# Mutating a minibinder against a Tessaracoccus YbjN domain

The target was a YbjN domain-containing protein from Tessaracoccus, and the sequence used may represent a single domain of it. Its site combined one face of a helix with neighboring strands and loops, where hydrophobic side chains lay among polar and acidic ones.

Target sequence: MPDAVAPHPEFADDAATLAPITHERLVATLESMAFDFEEDDGVLTALIEGGHPCWFSITGPNDEEIALNIQARWRPSLDVSNLAQAFQTVNDWNGTQIFPRAITVPDENDNCVFVADFTQDFDRGVTDLQLENAIAVALTTTMNFLEYLNAQFPDALDDDYGFTGDDQPSAQ

The starting design was a 67-residue minibinder that met this site with its second and third helices.

Starting sequence: SLIDELIEAGERLVEETEGVDPKYSEFMLRILKIILEDGDLDDEEKIQFYSDMKDQYYTYVEFEKYR

Folding the sequences together gives this model.
Amino acid sequence: MPDAVAPHPEFADDAATLAPITHERLVATLESMAFDFEEDDGVLTALIEGGHPCWFSITGPNDEEIALNIQARWRPSLDVSNLAQAFQTVNDWNGTQIFPRAITVPDENDNCVFVADFTQDFDRGVTDLQLENAIAVALTTTMNFLEYLNAQFPDALDDDYGFTGDDQPSAQ
Amino acid sequence: SLIDELIEAGERLVEETEGVDPKYSEFMLRILKIILEDGDLDDEEKIQFYSDMKDQYYTYVEFEKYR
């Protein structure tokens, strides 16, 4: 058996062992999931469906590296005339969904950018199975949020994406 | 007035919160004033907008702790 005999466990003993979350383990887990990402100067990035940038890191208070952080930015920016709707949209999301946490930030032109933030503390360590599950949950819930934004602000979408929204009466 | 009360509440929120990028705080206060003064919101909608903005402000503060 090739690399398939490596511990990809349902209940394998090594996968149940708690160990510190580290950059190397994060990279190895993303690779084992066959997820397309780039590493440049220690920064882990990807584009998820729709061209939305995504970042993976290990963060924590006081420069401690104890938490998995996965952020995504909804690719369009919205001008200030949309801000009441933007805040209402993210507040509705945060009031009904556990992950991701939605935030709005200004870009350099004072336009509104939506950011999804998934943070989970592993200060007491994490198993390989738990780390894979956390990443999968983060990506799935983030995609759901990005699709929710697509439905709320359809005019902001780039026609170059080429999805079938024109064939549906409503994209939400 | 309600508008004045909500703007003052926003100013206290920013003043009481340390370690936040001043550009973000200035942006949030400017938006608060624009929407409350020039938006076509009734009083209930004004209160809800302030609440939504405050929730976003606290979310940003939590975000800053982990960067």
């Amino acid at each position: 058996m090739p690399d398939a005999v490596a511990p990809h466990p349902e209940f394998a003993d090594d996968a149940a062992t708690l160990a510190p979350i580290t950059h190397e383990r994060l990279v190895a887990t993303l690779e084992s999931m066959a997820f397309d990402f780039e590493e440049d100067d220690g920064v882990l990035t990807a584009l998820i469906e729709g061209g939305h940038p995504c970042w993976f890191s290990i963060t924590g208070p006081n420069d401690e590296e104890i938490a998995l952080n996965i952020q995504a930015r909804w690719r369009p920016s919205l001008d200030v005339s949309n801000l009441a709707q933007a805040f209402q949209t993210v507040n509705d999301w945060n009031g009904t969904q556990i992950f991701p946490r939605a935030i709005t930030v200004p870009d350099e032109n004072d336009n509104c950018v939506f950011v999804a933030d998934f943070t989970q503390d592993f200060d007491r360590g994490v198993t390989d199975l738990q780390l894979e599950n956390a990443i999968a949950v983060a990506l799935t819930t983030t995609m759901n949020f990005l699709e929710y934004l697509n439905a709320q602000f359809p005019d902001a979408l780039d026609d170059d994406y080429g999805f079938t929204g024109d064939d549906q009466p409503s994209a939400q | 007035s309600l508008i004045d009360e909500l703007i003052e509440a926003g100013e206290r929120l920013v003043e009481e919160t340390e370690g936040v990028d001043p550009k973000y705080s200035e942006f949030m206060l400017r938006i608060l004033k624009i929407i409350l003064e020039d938006g076509d919101l009734d009083d209930e909608e004004k209160i809800q907008f302030y609440s939504d903005m405050k929730d976003q402000y606290y979310t940003y503060v939590e975000f800053e702790k982990y960067r």

All structures and binding outcomes described here were computed, and none was measured. Each step applied its mutations to the best design so far, and they were carried forward only if they improved on it.

## Step 1: Y24I/M53L

Binder Y24, in helix 2, rested against target P106, and binder M53, in helix 3, against target F87. Y24I/M53L was predicted to leave binding about the same and was not kept.

I24 touched target V105 and P106, while L53 still met F87. Binder F27 gained target T104 and V105, but binder R30 lost its salt bridge to target D110, so gains and losses may have balanced.

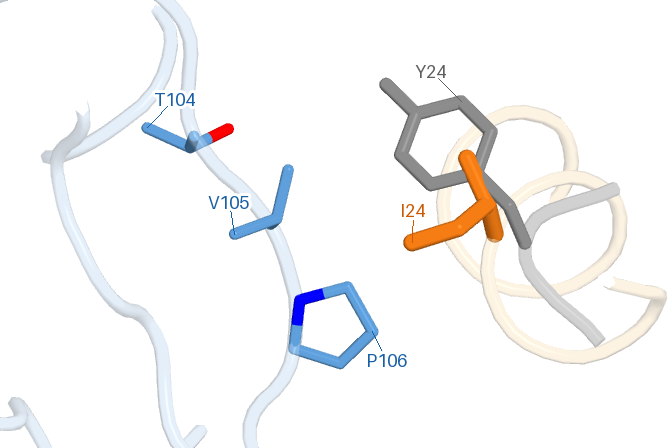
Y24I near target T104, V105 and P106, with the old side chain in gray, the new one in orange and target residues in blue. These views use one predicted model apiece and draw its polar contacts as dashes; the text follows the consensus of the predictions, so the two can differ.

## Step 2: D52L/Q56N

In helix 3, D52 touched target F87 and hydrogen-bonded to N91. Binder Q56 lay against target F87, V90 and I103 and hydrogen-bonded to T104. Predicted binding hardly moved with D52L/Q56N, and the starting design stayed.

L52 traded its hydrogen bond for contact with target Q88. The shorter N56 no longer reached target V90 or I103 but kept a bond to the T104 backbone, which perhaps preserved enough of the original fit.

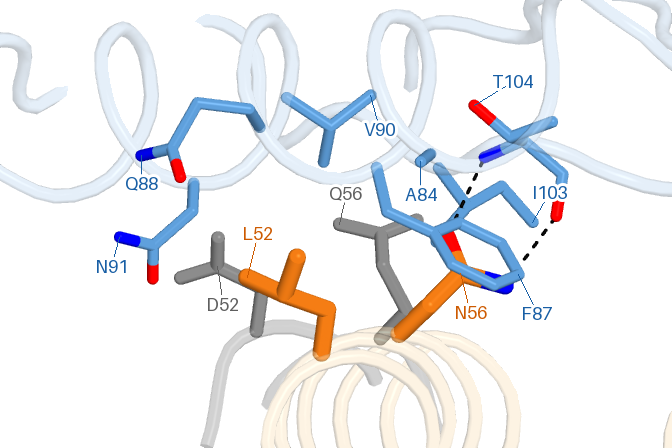
Q56N and D52L with target residues including F87, Q88, N91 and T104.

## Step 3: D52L/Y66F

D52L again replaced the aspartate bonded to target N91. Y66F removed the hydroxyl from a helix 3 tyrosine that lay on target T59, G60, P61, A67 and T119. The pair was predicted to diminish binding and was dropped.

The variant could not be placed reliably on the target. Since D52L had been tolerated alongside Q56N, suspicion fell on the missing hydroxyl, although neither mutation was tested alone.

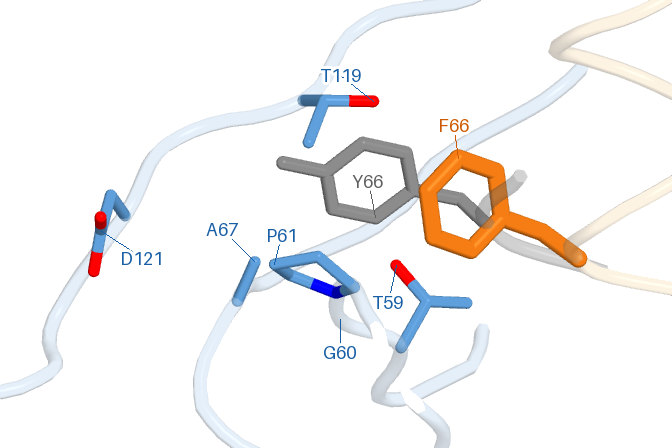
Y66F beside target T59, G60, P61, A67, T119 and D121.

## Step 4: K23R/F27W

In helix 2, K23 had no persistent target contact, while F27 leaned on target P106 and D110. K23R/F27W was predicted to boost binding greatly, and the variant became the best design so far.

R23 formed a salt bridge with target D110 and a hydrogen bond to the D107 backbone. W27 spread across target T104, V105, P106, D110 and C112 and hydrogen-bonded to the D110 backbone. Arginine's branched, charged tip plausibly suited this acidic patch, while tryptophan offered a broader ring and an NH donor that phenylalanine lacks. Binder Y24 also gained a bond to the target T104 backbone.

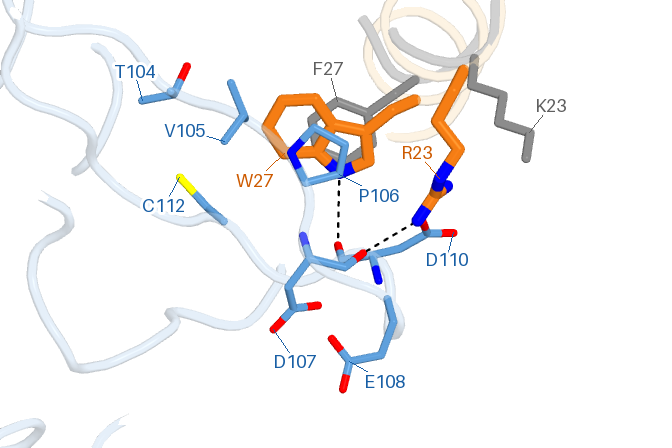
F27W and K23R with target residues including T104, P106, D107, D110 and C112.

## Step 5: D21G/I35L

Binder D21 sat in a loop without a steady target partner, and I35, in helix 2, touched target V80. D21G/I35L was predicted to diminish binding sharply and was discarded.

L35 only grazed target A84, binder I34 lost target V80, and binder W27 lost its bond to the target D110 backbone. Leucine's different branching may have unsettled helix 2, or glycine may have loosened the preceding loop.

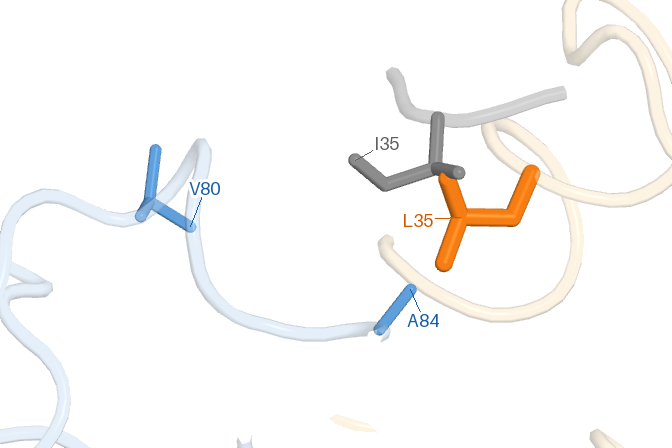
I35L beside target V80 and A84.

## Step 6: D21M/W27F

D21M changed the same noncontacting loop position, and W27F replaced the ring that covered target T104 through P106, D110 and C112. Together they were predicted to diminish binding greatly, so neither was kept.

M21 found no lasting partner. F27 touched only target L83 and P106 and could not donate the hydrogen bond to D110. Binder R23 was still present, which suggested that tryptophan mattered to the gain in step 4, though a cost from M21 could not be excluded.

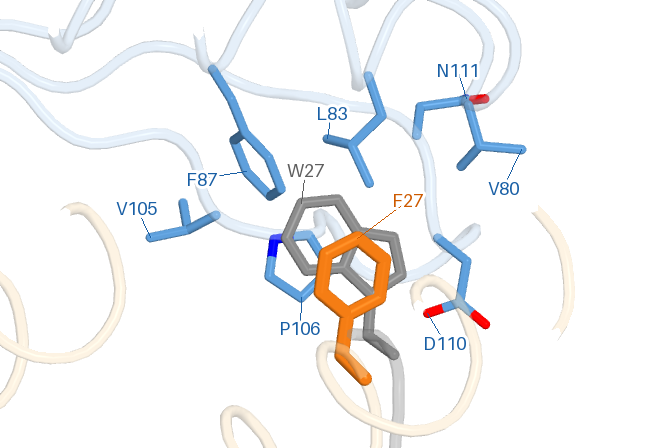
W27F with target residues including L83, F87, P106 and D110.

## Step 7: I35L/E64K

I35L again altered the side chain on target V80, while E64K reversed a helix 3 charge that had no regular target contact. This combination was predicted to diminish binding severely and was set aside.

No dependable bound arrangement emerged, so contacts could not explain the loss. Both variants carrying L35 had now fared badly, hinting that isoleucine's shape mattered, but each had another mutation.

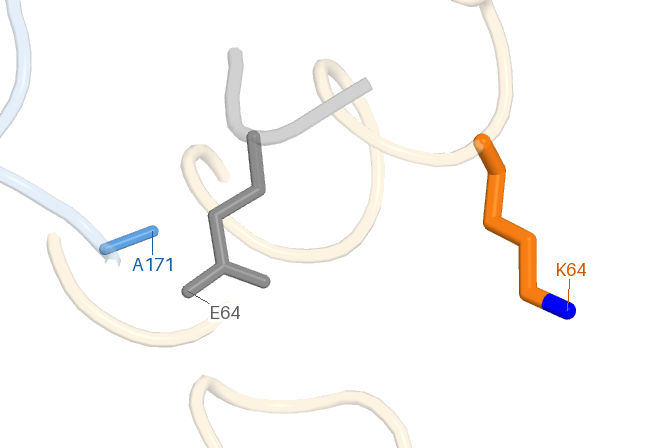
E64K near target A171, with the variant laid onto the earlier design's pose.

## Step 8: Y24I/Q56E

Binder Y24 touched target V105 and P106 and bonded to the T104 backbone. Binder Q56 nestled among target F87, V90 and I103, hydrogen-bonding to N91, T104 and the A102 and T104 backbones. Y24I/Q56E was predicted to diminish binding by a wide margin and was rejected.

The binder's placement was uncertain. Charged glutamate lacks glutamine's amide donor and would probably sit poorly among hydrophobic groups and backbone carbonyls. Y24I had been tolerated in step 1, but here it also removed a hydrogen-bonding residue whose bond had formed since then.

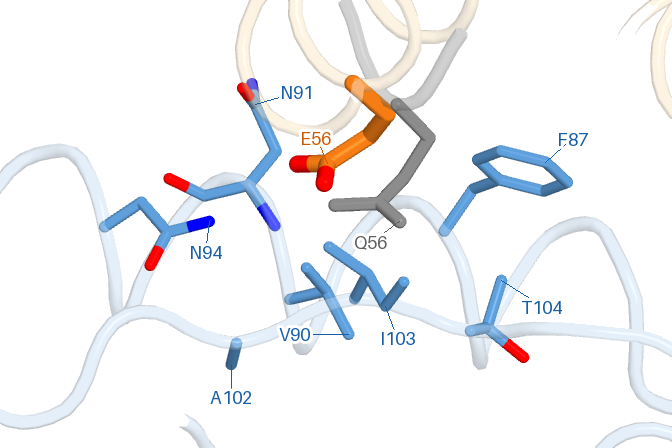
Q56E among target F87, V90, N91, N94, A102, I103 and T104.

## Step 9: D52W/M53D

In helix 3, the D52 backbone bonded to target N91, and M53 lay against target F87. Binding was predicted to diminish steeply with D52W/M53D, and the pair was abandoned.

There was no trustworthy complex to inspect. Aspartate likely made a poor neighbor for the target's phenyl ring, where leucine had been tolerated, and the bulky tryptophan may have added crowding.

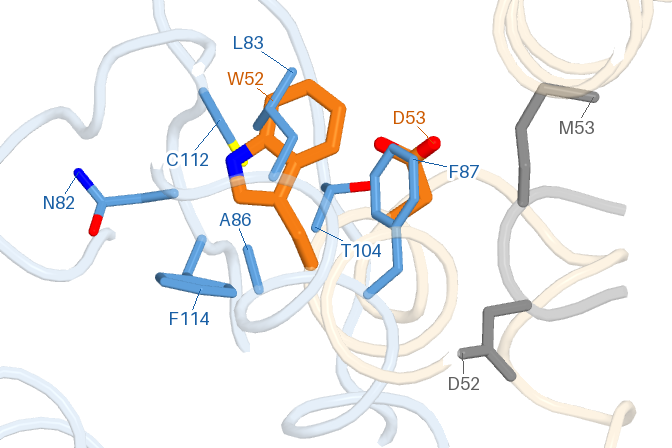
D52W and M53D laid onto the earlier design's pose, with target residues including L83, F87, T104 and F114.

## Step 10: W27F/I35V

Both mutations shrank helix 2 side chains: W27, which lay over target P106 and bonded to D110, and I35, which met target V80. They were predicted to diminish binding strongly and were not retained.

F27 kept target V105 and P106 but lacked the hydrogen bond and the wider coverage. V35 touched target A84 instead of V80. Losing the indole was a plausible cause, as in step 6, and losing the V80 contact may have compounded it.

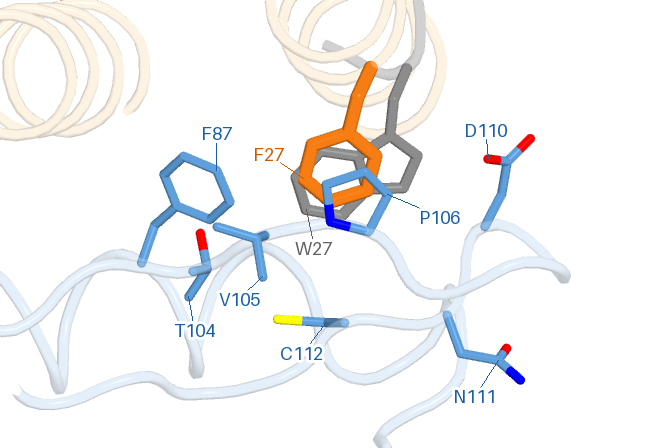
W27F with target residues including T104, V105, P106, D110 and C112.

## Step 11: W27H/R67Q

W27H put a smaller, more polar ring in place of the indole bonded to target D110. R67Q changed the binder's last residue, which only brushed target Q172. The variant was predicted to diminish binding greatly and went no further.

H27 touched target P106 and hydrogen-bonded to D110, but binder R23 lost its links to target D107 and D110. Q67 skimmed target N69, Q71 and D117. A hydrogen-bonding ring at position 27 was apparently insufficient without tryptophan's breadth.

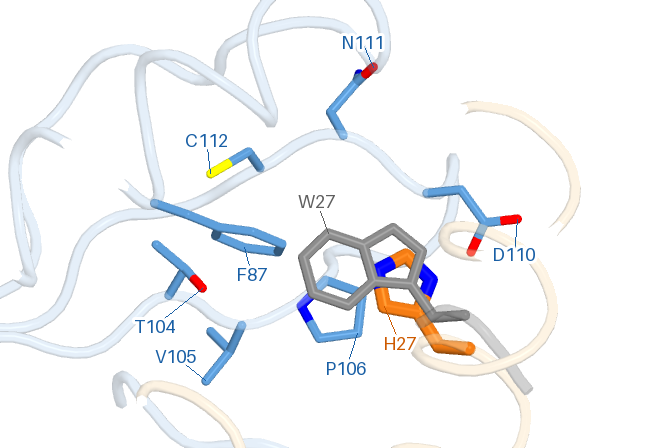
W27H near target residues including V105, P106, D110 and C112.

## Step 12: F49R/Y66W

In helix 3, F49 covered target A84 and F87, while Y66 now made only glancing contact with target T59. F49R/Y66W was predicted to diminish binding, so the step 4 design stayed.

R49 retained target A84 but lost F87, and W66 settled against target P61 and T119. Trading an aromatic contact for a charge beside a hydrophobic patch may have outweighed anything W66 added, or position 66 may have preferred tyrosine.

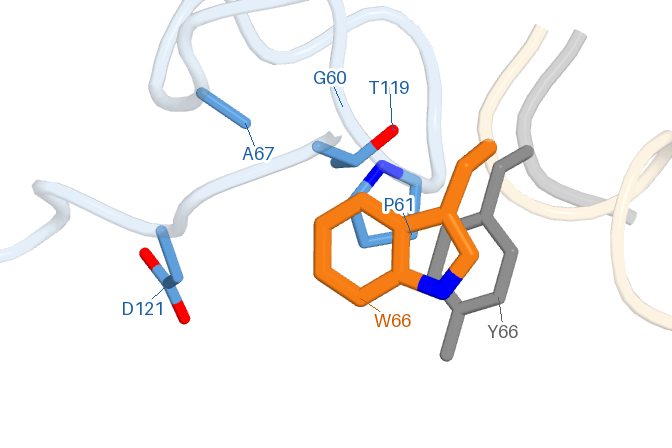
Y66W beside target G60, P61, A67, T119 and D121.

## Step 13: W27F/F63W

W27F again removed the indole from around target P106 and D110. F63W enlarged a helix 3 ring that touched target Q71, I103 and D117. Predicted binding diminished sharply, and both mutations were dropped.

W63 met target I103 and V105 and hydrogen-bonded to D117, while F27 reached only target L83 and P106. Every replacement of W27 had accompanied a large loss, whatever its partner mutation, making that position the likelier cause.

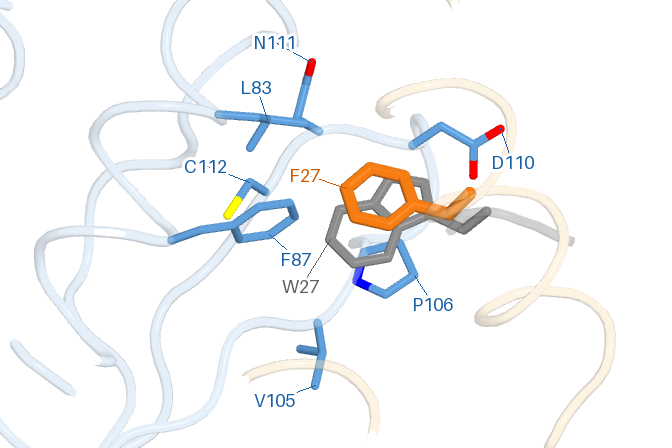
W27F with target residues including L83, V105, P106 and D110.

## Step 14: D55P/Y66D

Both helix 3 residues made light contact, D55 with target N91 and Y66 with target T59. D55P/Y66D was predicted to diminish binding heavily and was discarded.

No convincing binding mode was found. Proline lacks the backbone NH that a helix needs and may have distorted helix 3 beside binder Q56. Aspartate at position 66 also replaced a ring with a negative charge, probably unwelcome on this acidic target.

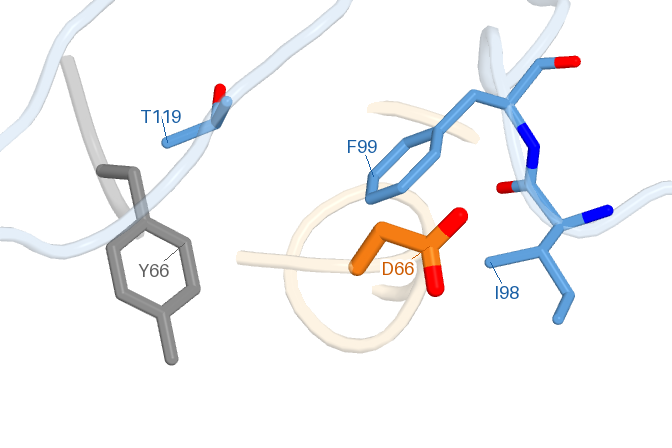
Y66D near target I98, F99 and T119, with the variant laid onto the earlier design's pose.

## Step 15: T59D/R67Q

Binder T59, in helix 3, rested on target R101, and the terminal R67 grazed target Q172. T59D/R67Q was predicted to boost binding, and both joined K23R/F27W in the best design so far.

D59 hydrogen-bonded to target N94, while Q67 bonded to target Q71 and touched A171. These polar matches seemingly outweighed the loss of binder Y24's bond to target T104, though their shares could not be separated. R67Q had also appeared in step 11, where losing W27 could have masked any benefit.

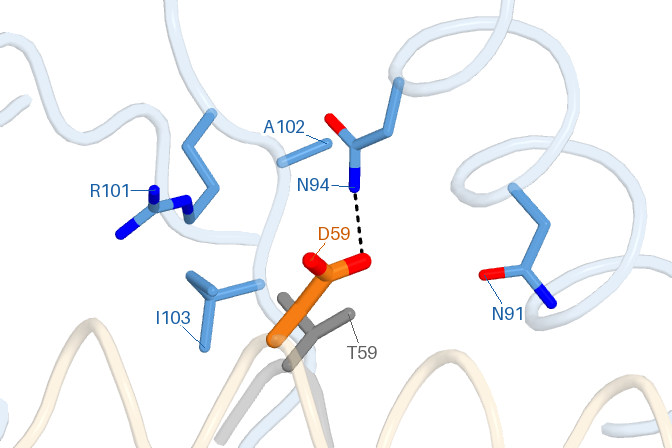
T59D among target N91, N94, R101, A102 and I103.

## Step 16: G39Y/D55R

G39, in the loop between the binder's second and third helices, had no stable target contact, and D55 only brushed target N91. Binding was predicted to get a boost from G39Y/D55R, so both were carried forward.

Y39 reached target S81, and R55 lay against target N91. Binder I31 gained target V80, although binder Q56 lost its bond to the target T104 side chain. The larger residues probably extended the interface, and the switch to a positive charge may have suited the acidic target. Neither mutation was tested alone.

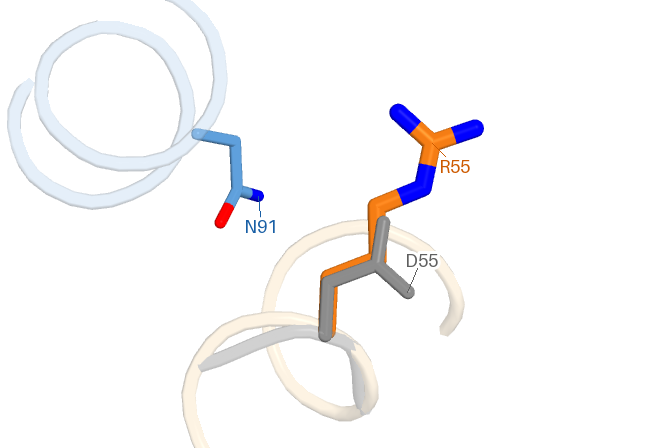
D55R beside target N91.

## Step 17: Y39S/Y60P

The binder's loop residue Y39 touched target S81, and Y60, in helix 3, touched target V105. Y39S/Y60P was predicted to diminish binding greatly and was rejected.

Neither new residue held a target contact, and the binder shifted. Its I31 and I35 left target V80, while its F63 met target P106. Proline probably disrupted helix 3, with the loss of both rings as a possible further cost.

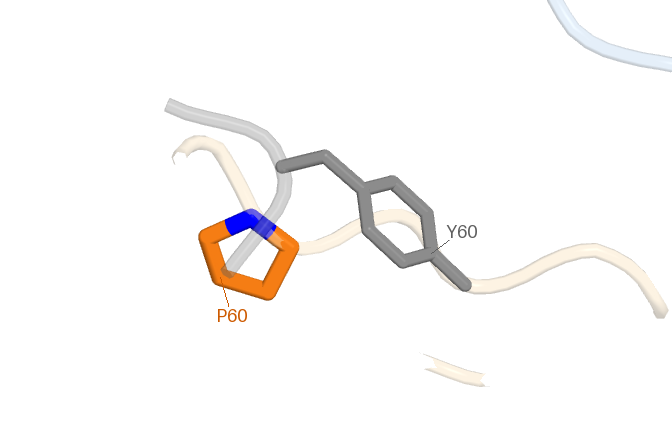
Y60P with the old binder laid onto the new pose and no target residue near enough to be drawn.

## The final design

The overall best was the step 16 design, carrying K23R/F27W/G39Y/D55R/T59D/R67Q. Together these mutations were predicted to boost binding greatly over the start, and the interface was modelled with confidence.

Final sequence: SLIDELIEAGERLVEETEGVDPRYSEWMLRILKIILEDYDLDDEEKIQFYSDMKRQYYDYVEFEKYQ

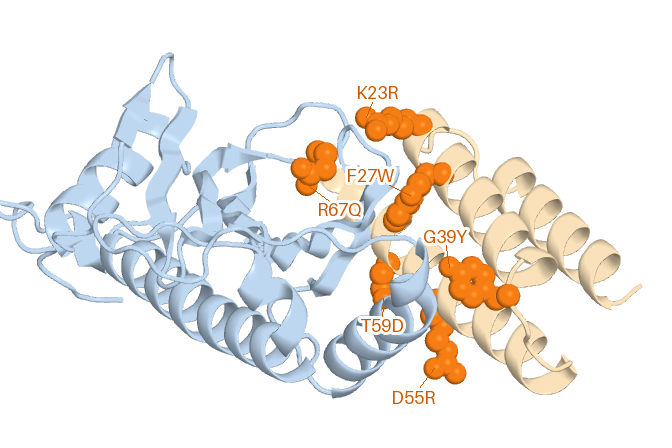
The whole final complex, with the target in pale blue, the binder in pale orange and side chains that differ from the start as orange spheres.

## What the predictions favored

The clearest preference was for tryptophan at binder position 27, covering the target strand around P106 and bonding to the D110 backbone. Arginines at binder positions 23 and 30 complemented that target aspartate. The hydrophobic patch formed by target V80, L83, A84 and F87 was matched by nonpolar binder residues M28, I31, I34, I35, F49 and M53.

Along helix 3, the predictions favored an amide at position 56 to bond with the target backbone, and aromatic rings at 60, 63 and 66. In the final complex, binder Y66 also hydrogen-bonded to target D121. Around this core, the binder pairs D59/Q67 and Y39/R55 added contacts with polar target residues.

Because mutations came in pairs, the changes to avoid remained inferences. The predictions disfavored smaller rings at binder position 27, leucine or valine at 35, replacing tyrosine at 66, new charges facing target F87, and proline within helix 3.